Nanobody design against an OsmC family protein from Desulfovibrionaceae

Target sequence: MNMTISYSRQGDVHTIETGGAALPKIVIDNTGVPENQRGGTAKQLLGSAAVFCYMSALLGSLDARGVKYENATATATLEVGPNDLGQGRVKKITIDAAVTLPGEDAPTFERVAKIMKQGCLITGSLHEGVEMAYNLHPEYKD

Starting nanobody: EVQLVESGGGLVQAGGSLRLSCVASGITLSKYDTAWYRQPPGNERDWVATIDDDYTYYADSVKGRFTVSRDNAKNTLYLQMNSLEPEDTATYYCWDFGFDIWGQGTLVTVSS

Computed backbone of the complex, before any changes:
Amino acid sequence: MNMTISYSRQGDVHTIETGGAALPKIVIDNTGVPENQRGGTAKQLLGSAAVFCYMSALLGSLDARGVKYENATATATLEVGPNDLGQGRVKKITIDAAVTLPGEDAPTFERVAKIMKQGCLITGSLHEGVEMAYNLHPEYKD
Amino acid sequence: EVQLVESGGGLVQAGGSLRLSCVASGITLSKYDTAWYRQPPGNERDWVATIDDDYTYYADSVKGRFTVSRDNAKNTLYLQMNSLEPEDTATYYCWDFGFDIWGQGTLVTVSS
Repeated sequence: MNMTISYSRQGDVHTIETGGAALPKIVIDNTGVPENQRGGTAKQLLGSAAVFCYMSALLGSLDARGVKYENATATATLEVGPNDLGQGRVKKITIDAAVTLPGEDAPTFERVAKIMKQGCLITGSLHEGVEMAYNLHPEYKD
Repeated sequence: EVQLVESGGGLVQAGGSLRLSCVASGITLSKYDTAWYRQPPGNERDWVATIDDDYTYYADSVKGRFTVSRDNAKNTLYLQMNSLEPEDTATYYCWDFGFDIWGQGTLVTVSS
């Protein structure tokens, strides 16, 4: 199962095409943004993927048990620091999730919470590490 | 290729029974949270039943009539539907939590 995500840039505008129906593209527009305020976008996207994946899994698990939850919210907090070589890395992502549910569903929620300790597709992949490959294809002009 | 394929749907008279199958290929069905949903004609998709290791969960409308089960050796999720009612008419889908994927569905029509 393969998914292709495409990137292009025109000036200070970056466009990422996802191929998905619900989020067909992401536009990052740095036009008029001071240089010293342009950092962090990749970390914001990483955090967004993590929190979205975790909440989708949590709410899906509750839904698949007939639990009528309300007020689902979450935050993802990213801690950045150096590795042993001094390179900047995201060292930890903490997700704080909150939902409101009927008290009668507390035993069901406890089962879901146990399952959620394994995380979701994205957070589990980050926890295990993901093999990376890079292929550069330059074109040279006369 | 990763997919879930539902089968076993068809036309059945009220009071009858059907057994639905969902076969996974390209993945192993998740140990936790595999589920059946259904979409009645012109309506939203409704949760039906979930199996989570040895735990089973059922929507109130199907309790006592439907049974969800799993055969790990065949990588298959089942839904045994008994005492079918016209209100059970829907396209039935399986869903796998771990890969967050859906099958294409199998139509069940229950006539009075």

The site on the target is mostly helical. One stretch runs from Ser56 to Arg65, followed by the loop residue Gly66. Another presents Thr108, Arg111, Ile115 and Gln118, with Gly119, Cys120, Leu121 and Gly124 beyond it. Numbering is sequential along each chain and follows no antibody scheme. All structures and outcomes here come from computation, and none has been measured at the bench.

Each trial makes one or more swaps in the nanobody and is compared with the reference, the best design up to that point. The starting nanobody is the first reference.

Trial 1 is T50A, in CDR2, and predicted affinity falls steeply. In the reference, the binder's Thr50 rests against the target's Ala64 and hydrogen bonds to its backbone. Alanine has no hydroxyl and less bulk, so either loss could be responsible. The variant cannot be placed on the target with confidence, and Thr50 stays.

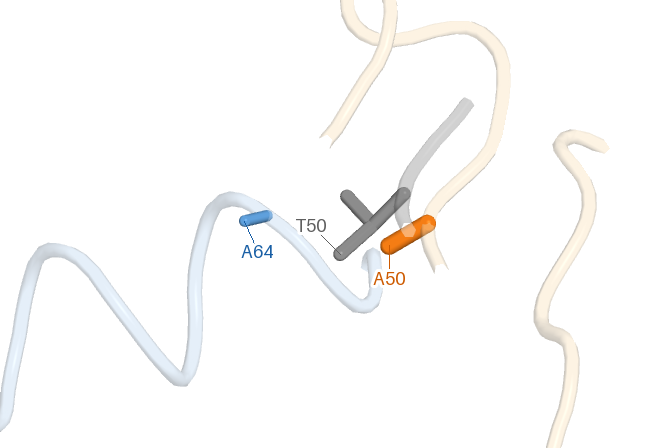
T50A beside the target's Ala64, with the old side chain in gray, the new one in orange and target residues in blue. Only one of the repeated predictions is pictured each time, with dashes for its possible hydrogen bonds; some don't hold up in repeat predictions, and the text doesn't count them.

Trial 2 makes the CDR2 swap D52A, which is predicted to impair binding severely. The binder's Asp52 lies against the target's Arg65 and forms salt bridges with both Arg65 and Arg111. A methyl group offers these arginines neither charge nor a hydrogen bond, which probably explains the loss, though there is no reliable model of the new complex to inspect.

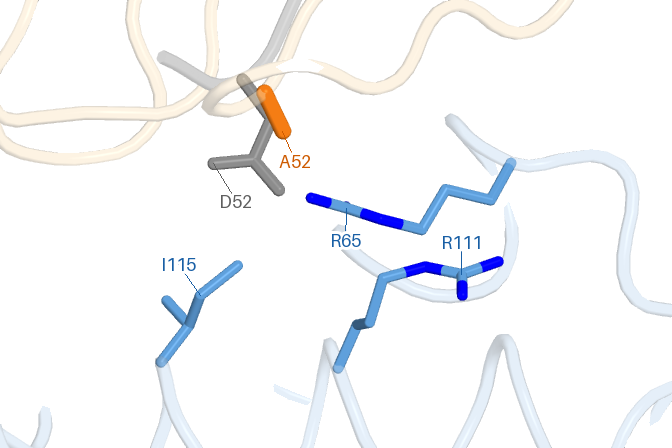
D52A with the target's Arg65, Arg111 and Ile115.

In trial 3, D33Y+Y57Q, computed binding goes far down. The binder's Asp33, in CDR1, normally hydrogen bonds to the target's Ser61 and pairs with the charge of Arg65, while Tyr57 in CDR2 leans on that same arginine. The swaps remove a charge and an aromatic surface from around Arg65 at once. The binding mode becomes uncertain, and the damage cannot be divided between them.

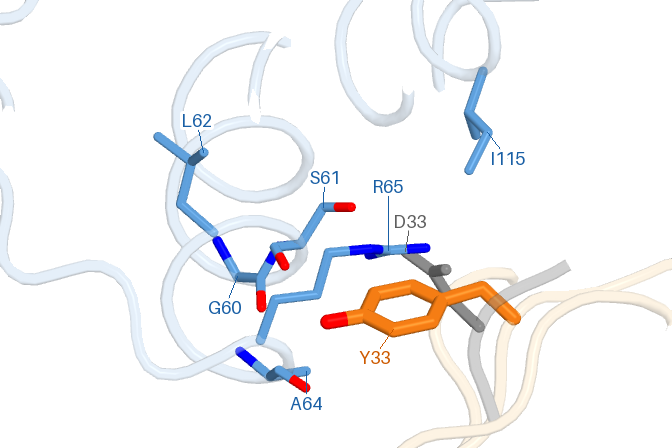
D33Y, with the variant laid onto the earlier design's pose, among target residues including Ser61, Ala64, Arg65 and Ile115.

Trial 4, T50V, underperforms in silico by a wide margin and yields no dependable pose. Valine is close to threonine in size and branching but has a methyl in place of the hydroxyl. Keeping the shape is evidently not enough, which suggests that the hydrogen bond to the backbone of the target's Ala64 is what makes Thr50 valuable.

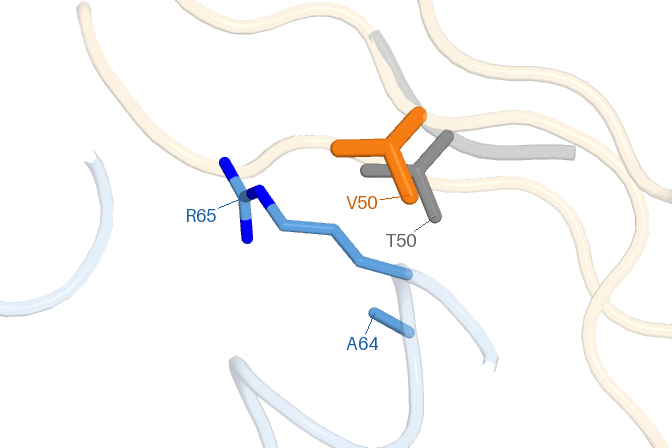
T50V next to the target's Ala64 and Arg65.

With T50I in trial 5, predicted affinity is much lower than that of the reference. Isoleucine offers more hydrocarbon to the target's Ala64 but cannot hydrogen bond through its side chain, and again no convincing complex emerges. Extra nonpolar surface does not appear to replace the hydroxyl.

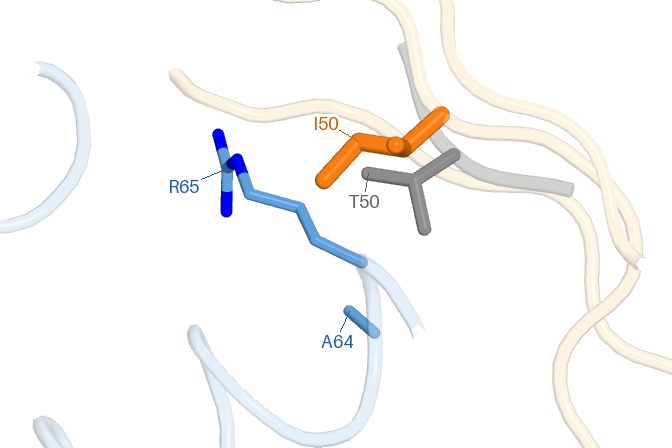
T50I with the target's Ala64 and Arg65.

Trial 6 is D53E, in CDR2, and computed binding is essentially unchanged. The binder's Asp53 only grazes the target's Arg111, and the longer glutamate finds no lasting partner. Elsewhere, framework Tyr37 loses its hydrogen bond to the target's Asp63 and Asp52 stops packing against Arg65, at no evident net cost. The swap is not carried forward.

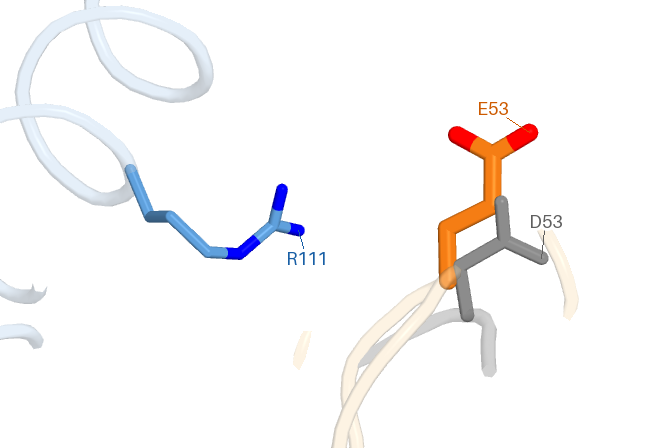
D53E near the target's Arg111.

Trial 7 makes the CDR3 swap F97N, and predicted affinity rises. The binder's Phe97 sits against the target's Ala57 and Ser61, whereas Asn97 hydrogen bonds to the Ala57 backbone and to Ser61. A small amide seems to suit this part of the helix because it can satisfy polar groups that a phenyl ring merely covers. The binder's Asp52 also moves its packing from Arg65 to Ile115, and the Tyr37 bond to the target's Asp63 disappears. This variant becomes the reference.

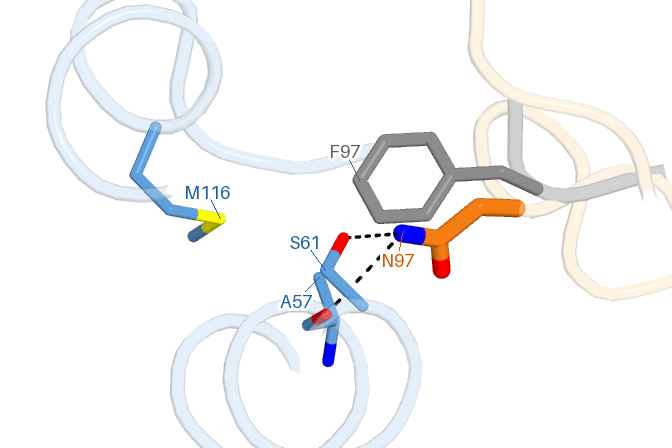
F97N with the target's Ala57, Ser61 and Met116.

Y32T, a CDR1 swap, leaves predicted affinity about level in trial 8. In the reference, the binder's Tyr32 packs against the target's Gln118 and hydrogen bonds to the Gly119 backbone. The shorter threonine touches Ile115 instead. The binder's Tyr37 regains its bond to Asp63, Asp52 shifts back toward Arg65, and Asn97 loses its bond to Ser61. The changes appear to balance, and Tyr32 is retained.

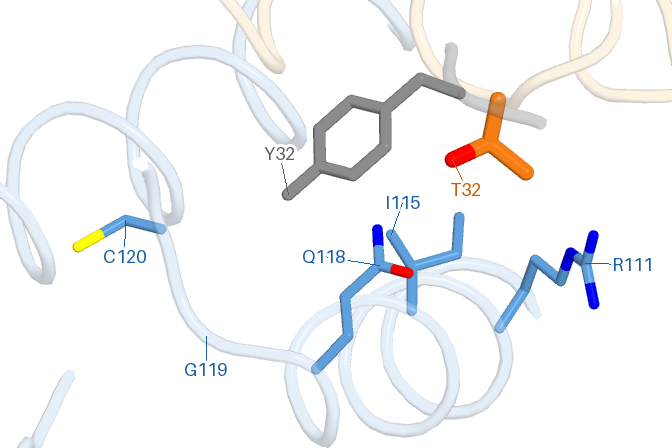
Y32T with the target's Arg111, Ile115, Gln118, Gly119 and Cys120.

Trial 9 combines Y32H+Y57I and underperforms in silico. The binder's His32 gives up the tyrosine's contacts with Gln118 and Gly119, but it hydrogen bonds to the target's Arg111, packs against Ile115 and bonds to Arg65 through its own backbone. Ile57 still touches Arg65. The other shifts include the return of the Tyr37 bond and the loss of the Asn97 bond to Ser61, both also seen with the neutral Y32T. The contacts do not clearly explain the decline. Isoleucine may be a poorer partner for arginine than an aromatic ring is, but neither swap is tested alone.

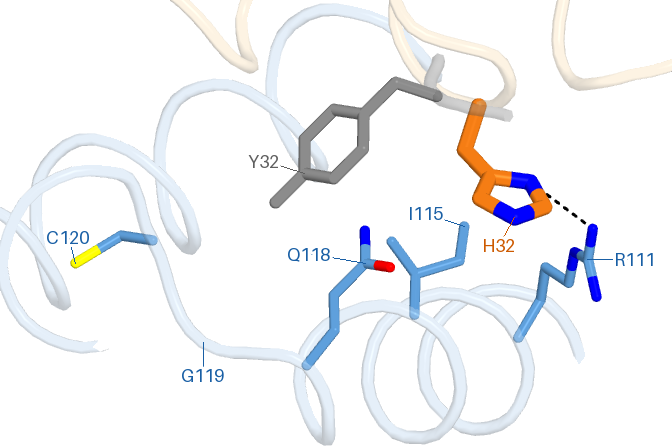
Y32H with the target's Arg111, Ile115, Gln118, Gly119 and Cys120.

In trial 10, T50P, computed binding goes down. The binder's Pro50 packs against the target's Ala64 and Arg65 but makes no hydrogen bond. Framework Trp47 also loses its bond to the Ala64 backbone, and Asn97 its bond to Ser61. Tyr37 moves in to pack on Ala64 and to bond with its backbone and with Asp63. That may partly compensate, since the loss is milder than for the earlier swaps here, although those were made on a different reference. Every replacement for Thr50 lacks the hydroxyl, and each is predicted to bind more weakly.

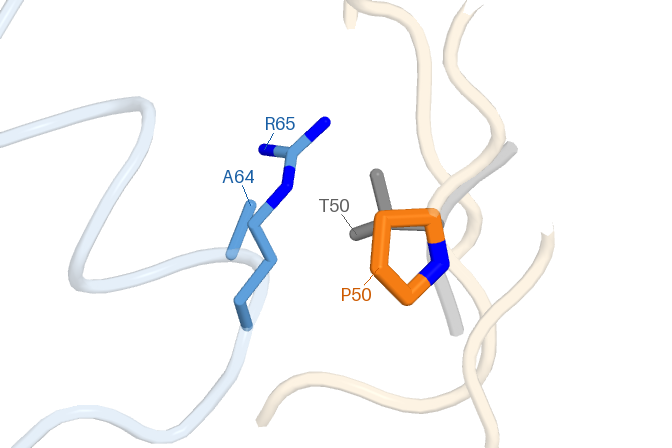
T50P against the target's Ala64 and Arg65.

Trial 11, Y57W+N97D, is predicted to impair binding greatly. Tryptophan puts a larger ring where the binder's Tyr57 meets the target's Arg65. Aspartate keeps the shape of Asn97 but lacks its amide hydrogens, so it cannot normally donate a bond to the backbone carbonyl of the target's Ala57. Either swap could be at fault, and the modelled complex is too uncertain to say which.

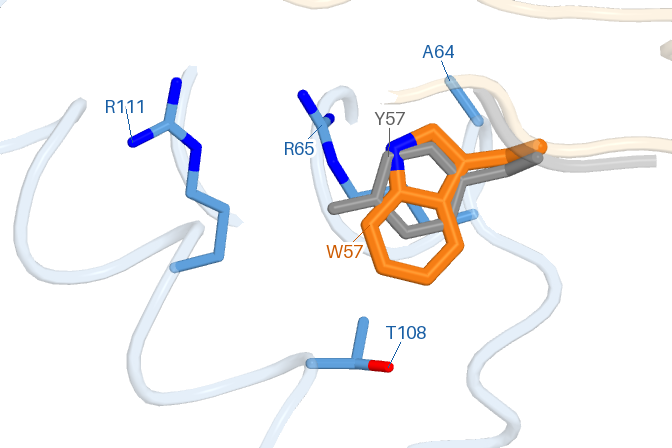
Y57W with the target's Ala64, Arg65, Thr108 and Arg111.

Trial 12 is D33H, and predicted affinity is lower. The binder's His33 keeps a hydrogen bond to the target's Ser61 and adds packing against Ile115, but the salt bridge to Arg65 is gone. Nearby, the Tyr32 backbone picks up a bond to Arg65 and Asn97 lets go of Ser61. The likeliest reading is that neutral contacts do not make up for the missing negative charge.

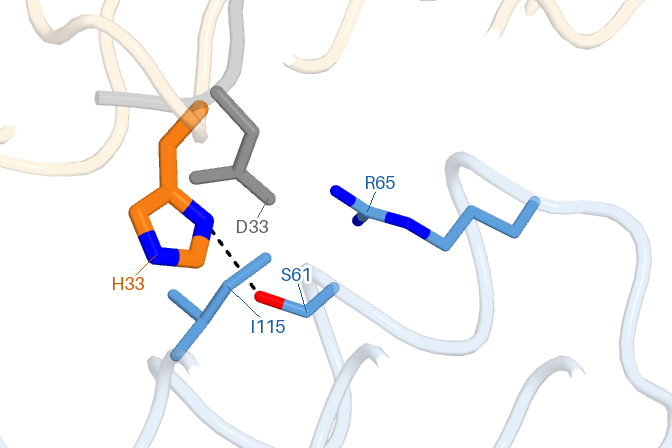
D33H among the target's Ser61, Arg65 and Ile115.

D53G in trial 13 makes no appreciable difference to computed binding. Removing the side chain ends the binder's faint contact with the target's Arg111 and alters no other contact. Since both glutamate and glycine are tolerated, position 53 seems to contribute little. The reference keeps Asp53.

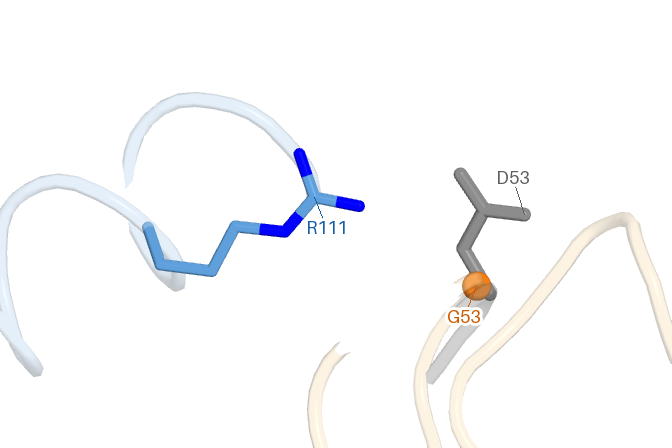
D53G near the target's Arg111.

With D33L in trial 14, predicted affinity falls sharply. The binder's Leu33 touches the target's Ser61 but can neither hydrogen bond to it nor pair with Arg65. The binder's Asn97 also loses its bonds to both Ala57 and Ser61. A nonpolar side chain here appears to disrupt a polar network shared by CDR1 and CDR3, which would account for a larger loss than with histidine.

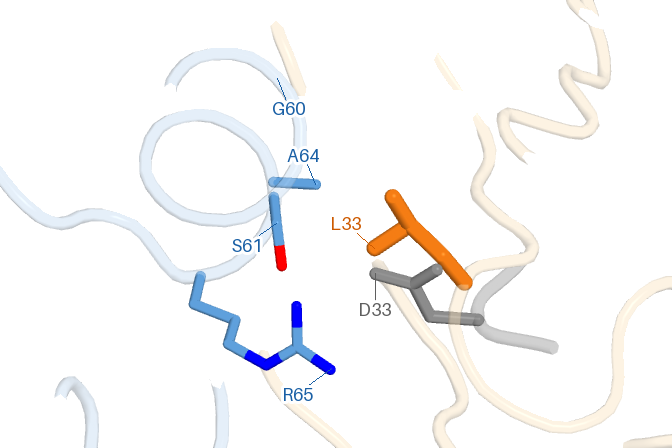
D33L with the target's Gly60, Ser61, Ala64 and Arg65.

Trial 15, Y32R+D52S, performs about as well as the reference in silico. The binder's Arg32 keeps the hydrogen bond to the target's Gly119 backbone and packs against Ile115 in place of Gln118. Ser52 gives up the salt bridges and the Ile115 contact, but hydrogen bonds to Arg65. Set beside D52A, this suggests that a polar group at position 52 may suffice without a charge, although Arg32 could be masking a cost and the reference differs. Neither swap is kept.

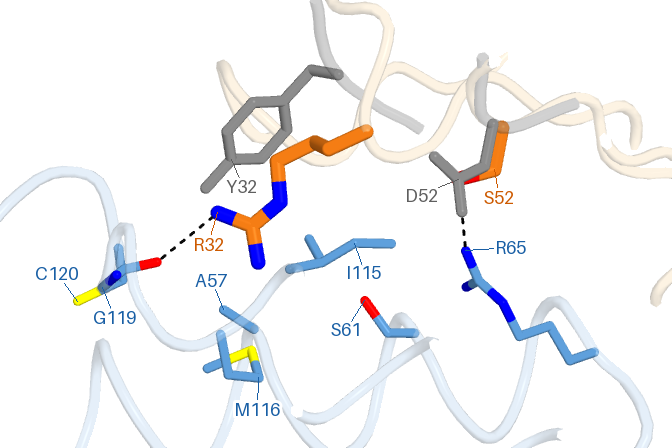
Y32R and D52S with target residues including Ser61, Arg65, Ile115 and Gly119.

In trial 16, D33S, computed binding goes down. The binder's Ser33 hydrogen bonds to the target's Arg65 but forms no salt bridge, and both it and Asn97 are left without a bond to Ser61. A new salt bridge from the binder's Asp54 to the target's Arg111 does not close the gap. Histidine, leucine and serine differ widely but all lack the negative charge, which points to the carboxylate as the key feature of Asp33.

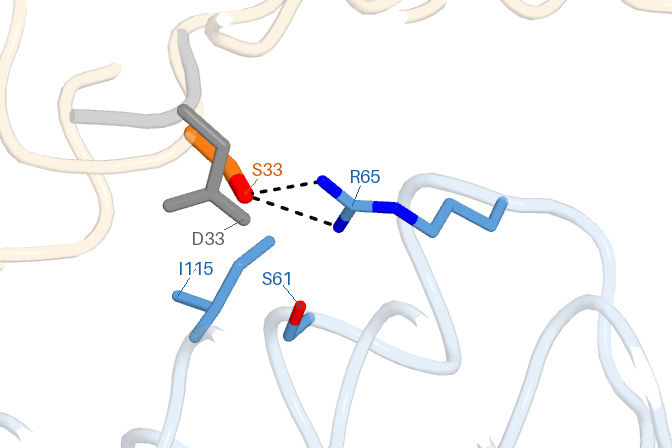
D33S with the target's Ser61, Arg65 and Ile115.

Trial 17 changes neighboring CDR3 residues with G98Y+F99N, and predicted affinity is higher. The binder's Gly98 only brushes the target's Leu121, while Tyr98 lies against Gln118, Cys120 and Leu121 and hydrogen bonds to the Cys120 backbone. Phe99 has no persistent contact, and Asn99 just skims Leu121. The binder's Tyr32 leaves Gln118 and gains a backbone bond to Arg65, Asp52 moves its packing from Ile115 to Arg65, and Asn97 loses its bond to Ser61. The new contacts suggest that tyrosine helps by covering surface that glycine leaves unused, but the swaps are never tested apart. Both are carried forward.

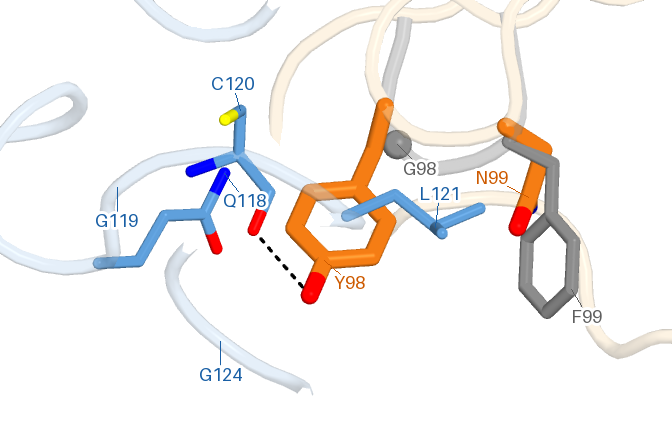
G98Y and F99N with the target's Gln118, Gly119, Cys120, Leu121 and Gly124.

The best design overall is F97N+G98Y+F99N. It far outperforms the starting nanobody in silico, and confidence in its modelled interface is moderate.

Final nanobody: EVQLVESGGGLVQAGGSLRLSCVASGITLSKYDTAWYRQPPGNERDWVATIDDDYTYYADSVKGRFTVSRDNAKNTLYLQMNSLEPEDTATYYCWDNYNDIWGQGTLVTVSS

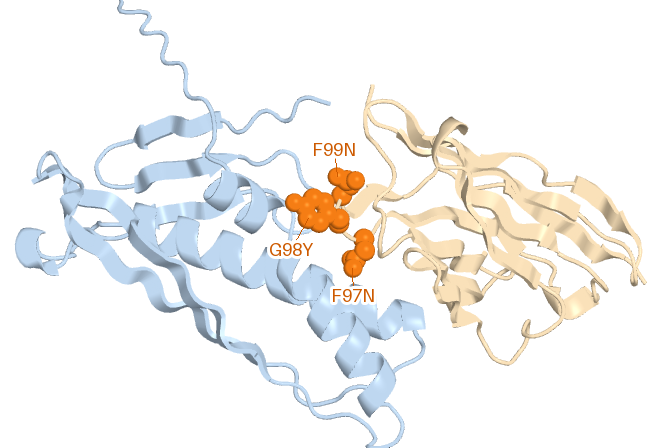
The whole final complex, with the target in pale blue, the binder in pale orange and the side chains that differ from the start as orange spheres.

The predictions favor a binder that meets the target's Ser61, Ala64 and Arg65 with well-placed polar groups. Position 33 does best with aspartate, which engages Ser61 and Arg65, and position 50 with threonine, whose hydroxyl reaches the Ala64 backbone. Position 52 seems to need a polar partner for Arg65, with aspartate also pairing with Arg111. Around this core, the binder's Trp47 covers Ala64 to Gly66, Tyr55 lies against Arg111, Tyr57 against Arg65 and Trp95 against Gly60.

In CDR3, the predictions prefer asparagine to phenylalanine at position 97, where it bonds to the target's Ala57 backbone. They also favor Tyr98 together with Asn99, with the ring spanning Gln118, Cys120 and Leu121. Position 53 is permissive, and position 32 accepts threonine. The swaps to avoid are those that remove the charge at 33 or the hydroxyl at 50, and alanine at 52. Replacing Tyr57 also calls for caution, since every variant that does so has lower predicted affinity, though always alongside another swap.